An arginine projected from a helix at one edge of the binding site, its positive charge beside a largely nonpolar surface of leucines, isoleucines and alanines. It belonged to the target, a TlpA family protein disulfide reductase from Streptomyces, and the binder was a nanobody. All structures and binding effects described here came from computation, not measurement.

Target sequence: MRGKVVVVNAWASWCGPCRAEAPGLSLVHKELRGKGLRVVGVNADVSGGKARAFEKDAELLYPSLHDPQGRQLLRIPKGVVNTVGYPFTIIVDPEGRIAAARLGAIDETELKRLVVPLLPA

Starting nanobody: EVQLVESGGGLVEAGGSLRLSCVASGLTSSIASMAWFRQVPGQEREFVSHIGWSGGSTYYADSVKGRFTISRDNAKNAMYLQMNELKPDDTAVYYCAAEEGWRIIGRKPELFEFWGQGTQVTVSS

Residues are numbered sequentially along each chain, not by an antibody scheme. The starting nanobody bound through CDR3. Its Glu99 formed a salt bridge with that arginine, target Arg113, while its Trp102 lay between the target's strands and helix. The backbone of binder residues 103, 105 and 106 hydrogen-bonded to the target strand at Ala101 and Ala99, and binder Leu111 rested on target Leu114 and Leu118.

Each round made a few swaps in the best nanobody so far, called the reference, and compared the variant with it.

## Round 1: positions 57, 106 and 112

In our computational screen, p.Ser57Thr + p.Gly106Ala + p.Phe112Met was predicted to weaken binding. Binder Ala106 kept the backbone hydrogen bond to target Ala99 and added packing against it. In CDR2, Thr57 grazed target Gly79, while Met112 lost the phenylalanine's faint contact with target Arg113. Binder Ile104 and Leu111 also gained packing, so the contacts did not explain the decline. The starting design remained the reference.

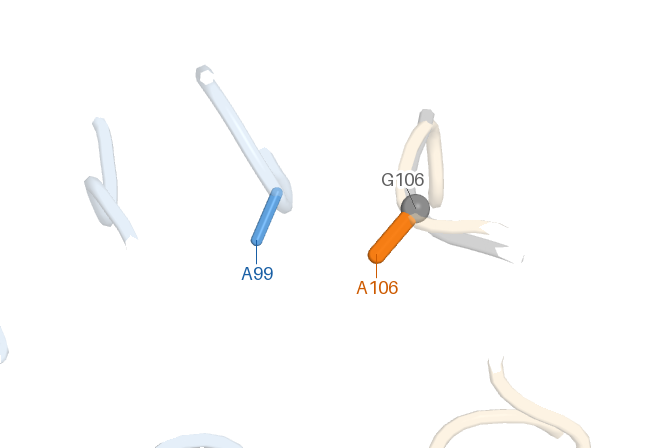
The p.Gly106Ala swap beside target Ala99, with the old residue in gray, the new in orange and the target in blue. Only one of the repeated predictions is pictured each time, with dashes for its possible hydrogen bonds; the text follows the consensus of the predictions, so the two can differ.

## Round 2: positions 108 and 111

According to the prediction, the p.Lys108Trp + p.Leu111Glu variant bound far worse than the reference. It could not be placed reliably on the target, leaving its contacts unknown. Binder Lys108 had only brushed target Pro117 and Leu118, whereas Leu111 had sat against Leu114 and Leu118. A carboxylate would probably suit that greasy patch poorly, although the bulky tryptophan may also have interfered.

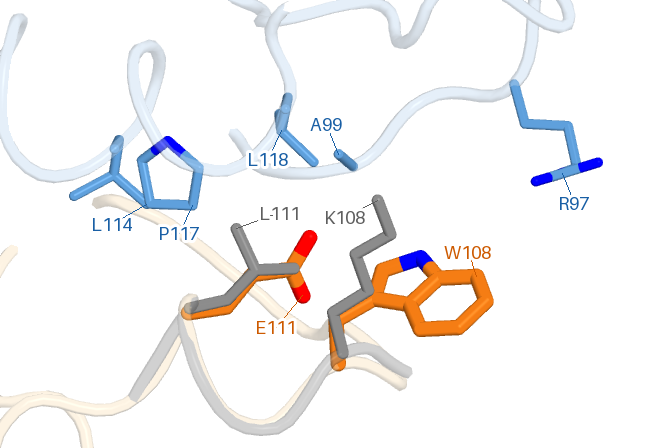
The p.Lys108Trp + p.Leu111Glu variant laid onto the earlier pose, near target Leu114, Pro117 and Leu118.

## Round 3: positions 99 and 102

The p.Glu99Trp + p.Trp102Phe pair sharply reduced predicted affinity. Again, no trustworthy binding arrangement emerged. One swap removed the charge that had paired with target Arg113. The other shrank the ring that had reached target Thr89, Ile91, Ala100, Ala101, Arg102, Ile106 and Leu114. Either could plausibly have unsettled the loop.

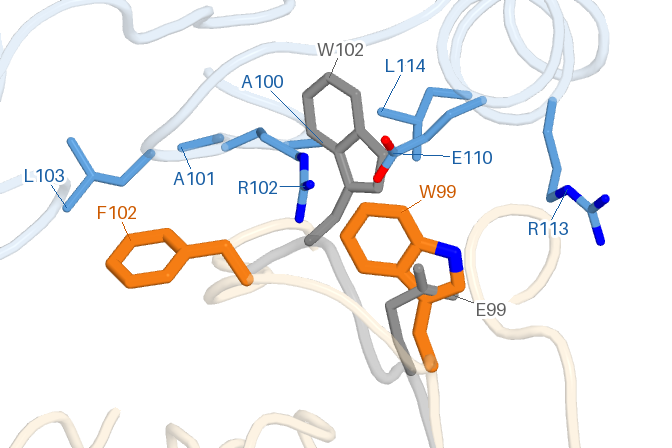
The p.Glu99Trp + p.Trp102Phe swaps near target Arg102, Arg113 and Leu114.

## Round 4: positions 105, 106 and 113

With p.Ile105Leu + p.Gly106Ser + p.Glu113Ala in place, the binder was predicted to outperform the reference. Its Leu105 stayed against target Ile98 and traded contact with Val80 for Ala99. Ser106 also packed against target Ala99, and both swapped residues kept their backbone hydrogen bonds to it. Binder Ala113, like the glutamate, hardly reached target Arg113, while Leu111 gained contact with target Pro117.

A snugger fit along the strand may have helped, but similar contacts had appeared in round 1 without benefit, and no single swap could be credited. This variant became the reference.

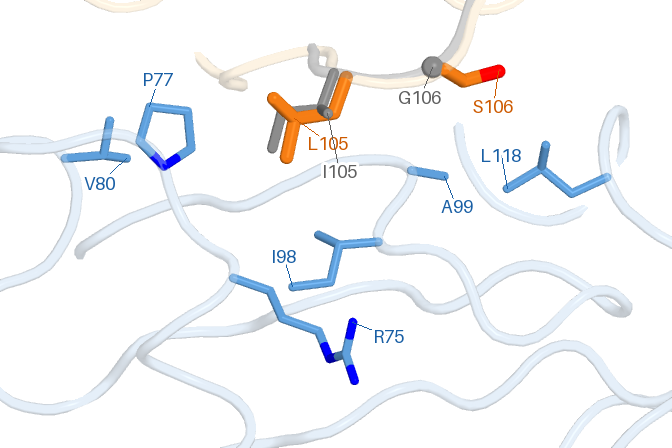
The p.Ile105Leu and p.Gly106Ser swaps near target Val80, Ile98 and Ala99.

## Round 5: positions 102 and 105

The screen predicted weaker binding for p.Trp102Ile + p.Leu105Val. In the reference, binder Trp102 also packed against and hydrogen-bonded to target Glu110. Isoleucine, smaller and with no side-chain donor, lost that bond and reached only target Arg102, Glu110 and Leu114. Binder Val105 preserved the leucine's contacts, making the missing indole the likelier cause. The reference stood.

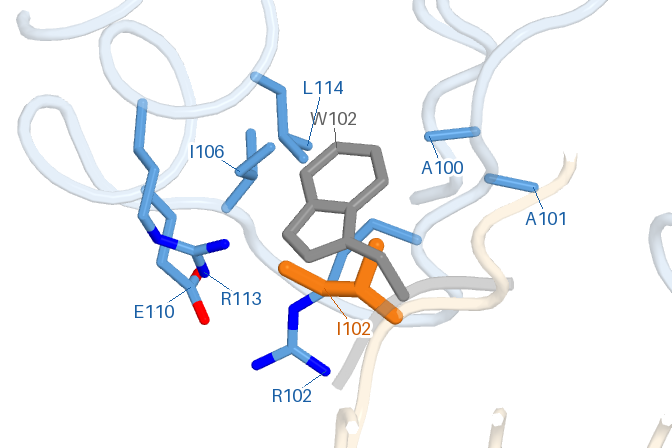
The p.Trp102Ile swap among target Arg102, Ile106, Glu110 and Leu114.

## Round 6: positions 33 and 55

According to the prediction, p.Ser33Thr + p.Gly55Asp bound better than the reference. Binder position 33, in CDR1, made no lasting target contact with either side chain. In CDR2, Asp55 settled against target Gly79, where the binder's glycine had made no stable contact. This added a foothold outside CDR3, though an indirect effect of Thr33 could not be excluded. Both swaps were carried into the new reference.

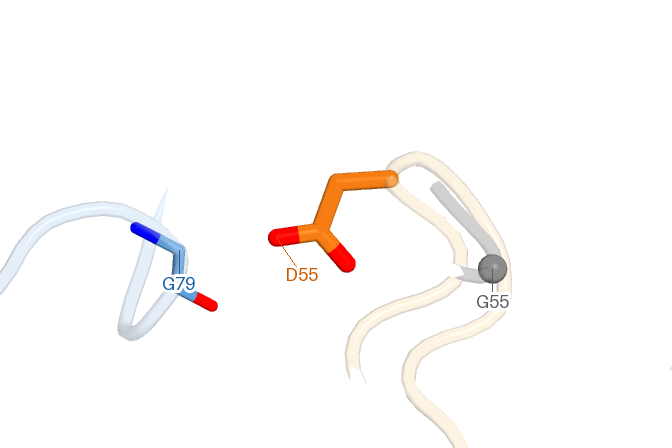
The p.Gly55Asp swap beside target Gly79, with the old binder laid onto the new pose.

## Round 7: positions 57 and 105

The p.Ser57Asp + p.Leu105Ser combination lowered predicted affinity and was dropped. Binder Leu105 had covered target Val80, Ile98 and Ala99 in the current reference. Serine gave up that packing, kept the backbone bond to Ala99 and added a hydrogen bond to the backbone of Ile98. Binder Asp57 lost a marginal contact with target Gly79. The new polar bond probably could not repay the loss of hydrophobic burial.

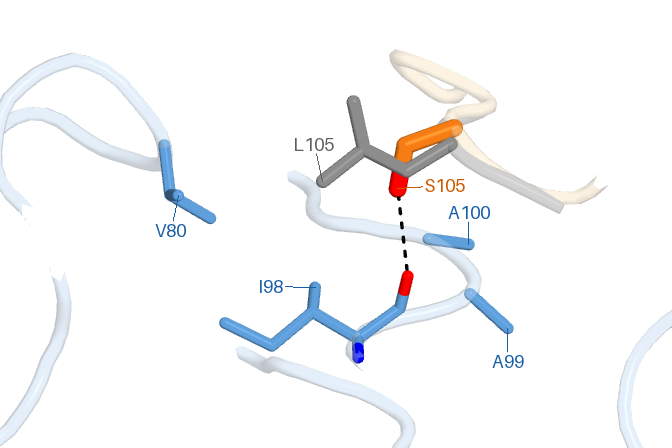
The p.Leu105Ser swap near target Val80, Ile98 and Ala99.

## Round 8: positions 102, 103 and 106

Carrying p.Trp102Val + p.Arg103Met + p.Ser106Met, the binder fell far below the reference in predicted binding. Its Val102 reached only target Arg102 and Leu114. Met103 kept the backbone bond to target Ala101 and touched Val80, while Met106 contacted target Asp93 and Ala99 but lost its backbone bond to the latter. Binder Gly101 gained a hydrogen bond to target Arg102, apparently too little to offset an emptier pocket and looser strand pairing.

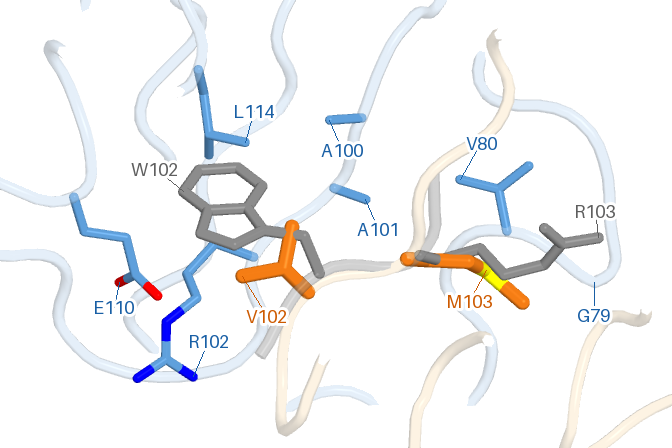
The p.Trp102Val and p.Arg103Met swaps near target Val80, Ala101, Arg102 and Leu114.

## Round 9: positions 101, 106 and 111

In the screen, p.Gly101Asp + p.Ser106Pro + p.Leu111Tyr was predicted to weaken binding greatly. The modelled complex was too uncertain to read contacts from. Binder Gly101 had been peripheral, but Ser106 had paired with target Ala99, and proline has no backbone NH to donate. Binder Leu111 had nestled against target Leu114, Pro117 and Leu118, its backbone bonded to Arg113, in a space that may not have suited tyrosine.

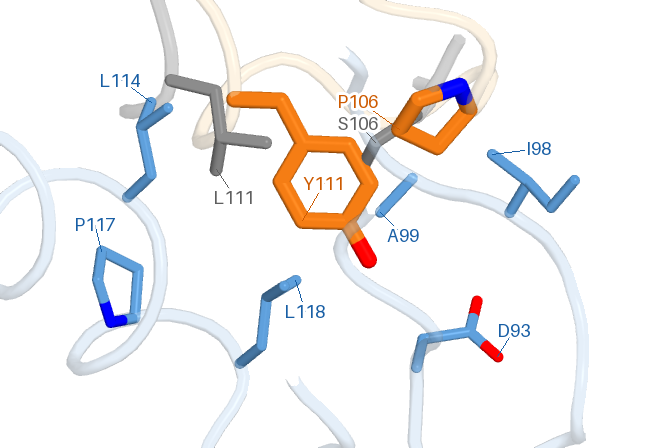
The p.Ser106Pro and p.Leu111Tyr swaps near target Ala99, Leu114, Pro117 and Leu118.

## Round 10: positions 101 and 106

The p.Gly101Ser + p.Ser106Pro variant was predicted to bind far worse than the reference. Binder Ser101 remained on the fringe, skimming target Ala101, Arg102 and Glu110. Pro106 still lay against target Ala99, but the backbone hydrogen bond was gone. That loss was the most plausible explanation, since packing alone does not hold two strands in register.

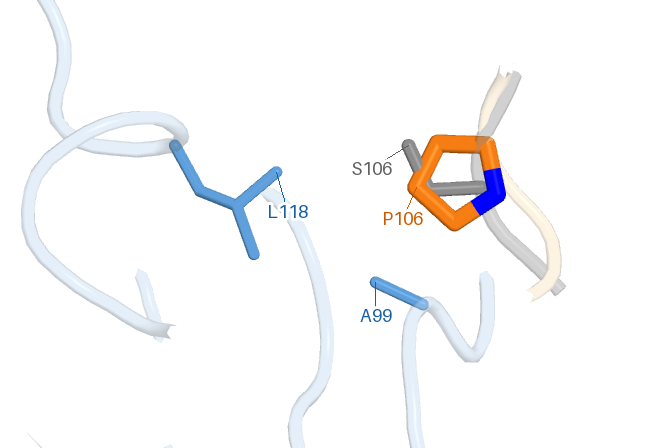
The p.Ser106Pro swap near target Ala99 and Leu118.

## Round 11: positions 33, 55 and 111

The p.Thr33Ser + p.Asp55Gly + p.Leu111Phe set cut predicted affinity steeply. The first two swaps undid round 6, removing the CDR2 contact with target Gly79. Binder Phe111 kept its contacts with target Arg113, Leu114 and Leu118, but left Pro117 and reached Ala99 and Ala100. Binder Arg103 gained contacts with target Gly79 and Val80. The drop exceeded the gain of round 6, suggesting that the rigid ring fitted less well than leucine.

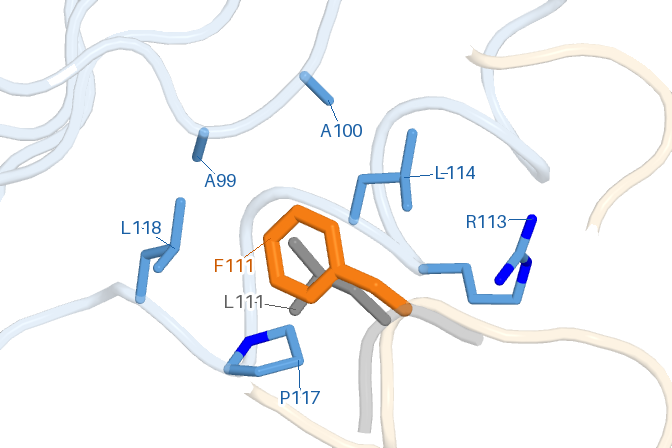
The p.Leu111Phe swap among target Ala99, Ala100, Leu114, Pro117 and Leu118.

## Round 12: positions 101 and 112

With p.Gly101Arg + p.Phe112Leu in place, the binder roughly matched the reference in predicted binding. Its Arg101 lay against target Arg102, so added packing may have been cancelled by repulsion between like charges. Leu112, like the phenylalanine, only skimmed target Arg113. Neither swap was retained.

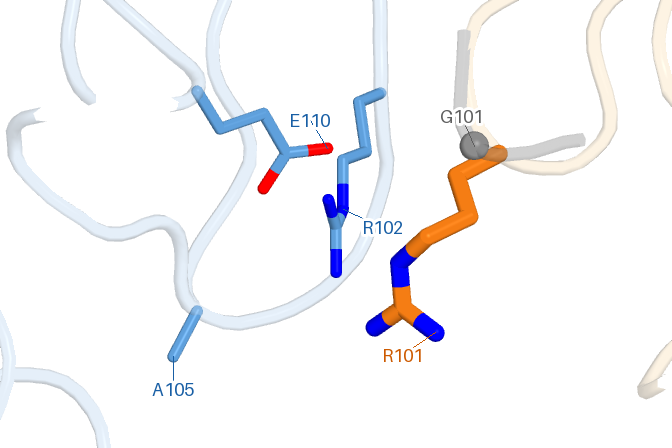
The p.Gly101Arg swap near target Arg102 and Glu110.

## Round 13: positions 55 and 113

Our screen predicted that p.Asp55Gly + p.Ala113Glu would leave binding about unchanged. Binder Glu113 now packed against target Arg113 and formed a salt bridge with it. Meanwhile, binder position 55 lost target Gly79, and Leu105 lost its packing on target Ala99. These effects may have balanced, or each may have been small. The reference was kept.

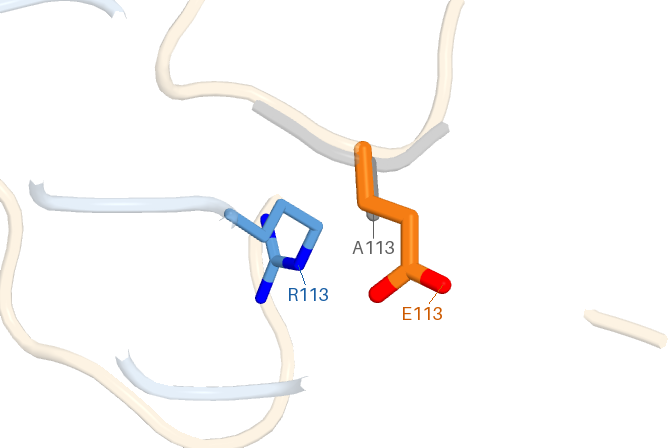
The p.Ala113Glu swap beside target Arg113.

## Round 14: positions 55, 105 and 113

According to the prediction, p.Asp55Gly + p.Leu105Ile + p.Ala113Arg bound about as well as the reference, which stayed in place. The contact with target Gly79 was lost again, and binder Ile105 held target Ile98 and Ala99 but not Val80. Binder Arg113 lay against target Arg113 despite their like charges. With either charge tolerated in these combinations, binder position 113 probably mattered little, and Asp55 appeared dispensable.

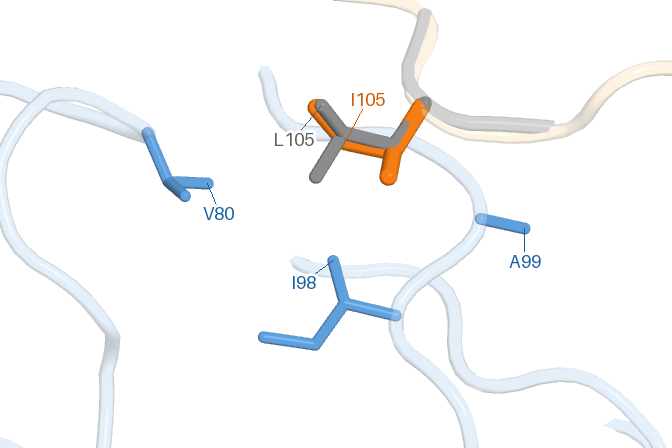
The p.Leu105Ile swap near target Val80, Ile98 and Ala99.

## Round 15: positions 57 and 111

The p.Ser57Gly + p.Leu111Pro pair greatly reduced predicted affinity. Binder Gly57 lost only a glancing contact with target Gly79. Pro111 kept the backbone hydrogen bond to target Arg113 but gave up all packing against Leu114, Pro117 and Leu118. Uncovering this hydrophobic patch was probably the main cost.

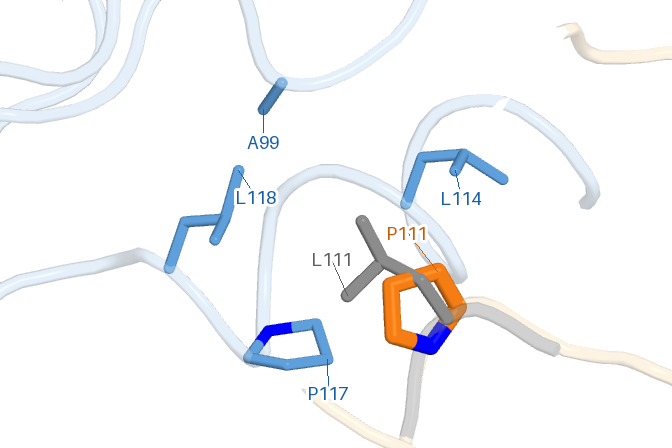
The p.Leu111Pro swap near target Leu114, Pro117 and Leu118.

## Round 16: positions 103 and 106

With p.Arg103Lys + p.Ser106Tyr, the binder was predicted to underperform the reference by a wide margin. Both residues kept their backbone bonds to the target strand, and Lys103 added a hydrogen bond to the backbone of target Gly79. Tyr106 hydrogen-bonded to target Asp93 and Arg97 and packed against Asp93, Ala99 and Leu118. However, binder Lys108 lost target Leu118, and binder Leu111 lost target Pro117. The large ring may have crowded its neighbors off the helix.

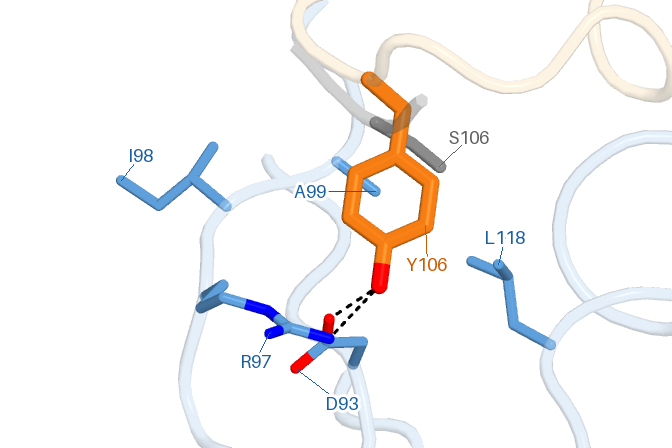
The p.Ser106Tyr swap among target Asp93, Arg97, Ala99 and Leu118.

## The resulting nanobody

The best design came from round 6 and carried p.Ser33Thr + p.Gly55Asp + p.Ile105Leu + p.Gly106Ser + p.Glu113Ala. It was predicted to bind far better than the starting nanobody, with a confidently modelled interface.

Final nanobody: EVQLVESGGGLVEAGGSLRLSCVASGLTSSIATMAWFRQVPGQEREFVSHIGWSDGSTYYADSVKGRFTISRDNAKNAMYLQMNELKPDDTAVYYCAAEEGWRILSRKPELFAFWGQGTQVTVSS

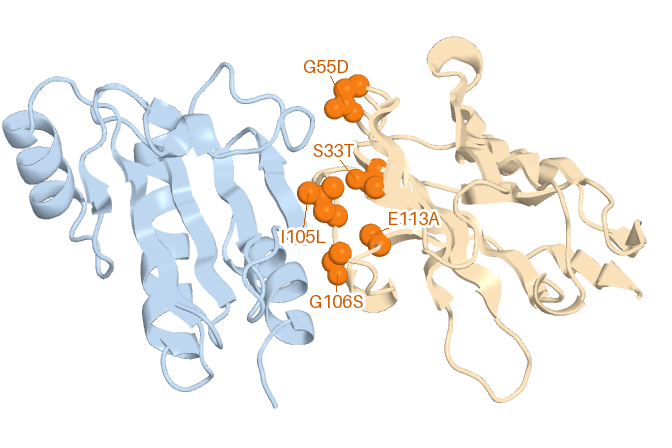
The whole final complex, with the target in pale blue, the binder in pale orange and side chains that differ from the start as orange spheres.

The predictions favored a CDR3 that paired with the target strand at Ala99 and Ala101 and covered the nonpolar surfaces around it. Binder position 102 was best served by tryptophan, spanning target Thr89, Ile91, Ile106 and Leu114 and hydrogen-bonding to Glu110. Position 105 suited an aliphatic side chain against target Ile98, position 106 a small residue such as serine with its backbone NH free, and position 111 leucine against target Leu114, Pro117 and Leu118. Binder Glu99, paired with target Arg113, and Arg103, on the strand, seemed worth keeping, though neither was tested alone. Binder positions 55, 101, 112 and 113 appeared more forgiving.

Because swaps came in groups, these preferences remained inferences. The predictions argued against smaller residues at 102, a polar residue at 105, proline or bulk at 106, and charged, aromatic or proline residues at 111. Extra contacts elsewhere did not rescue the modelled binding when these core positions were disturbed.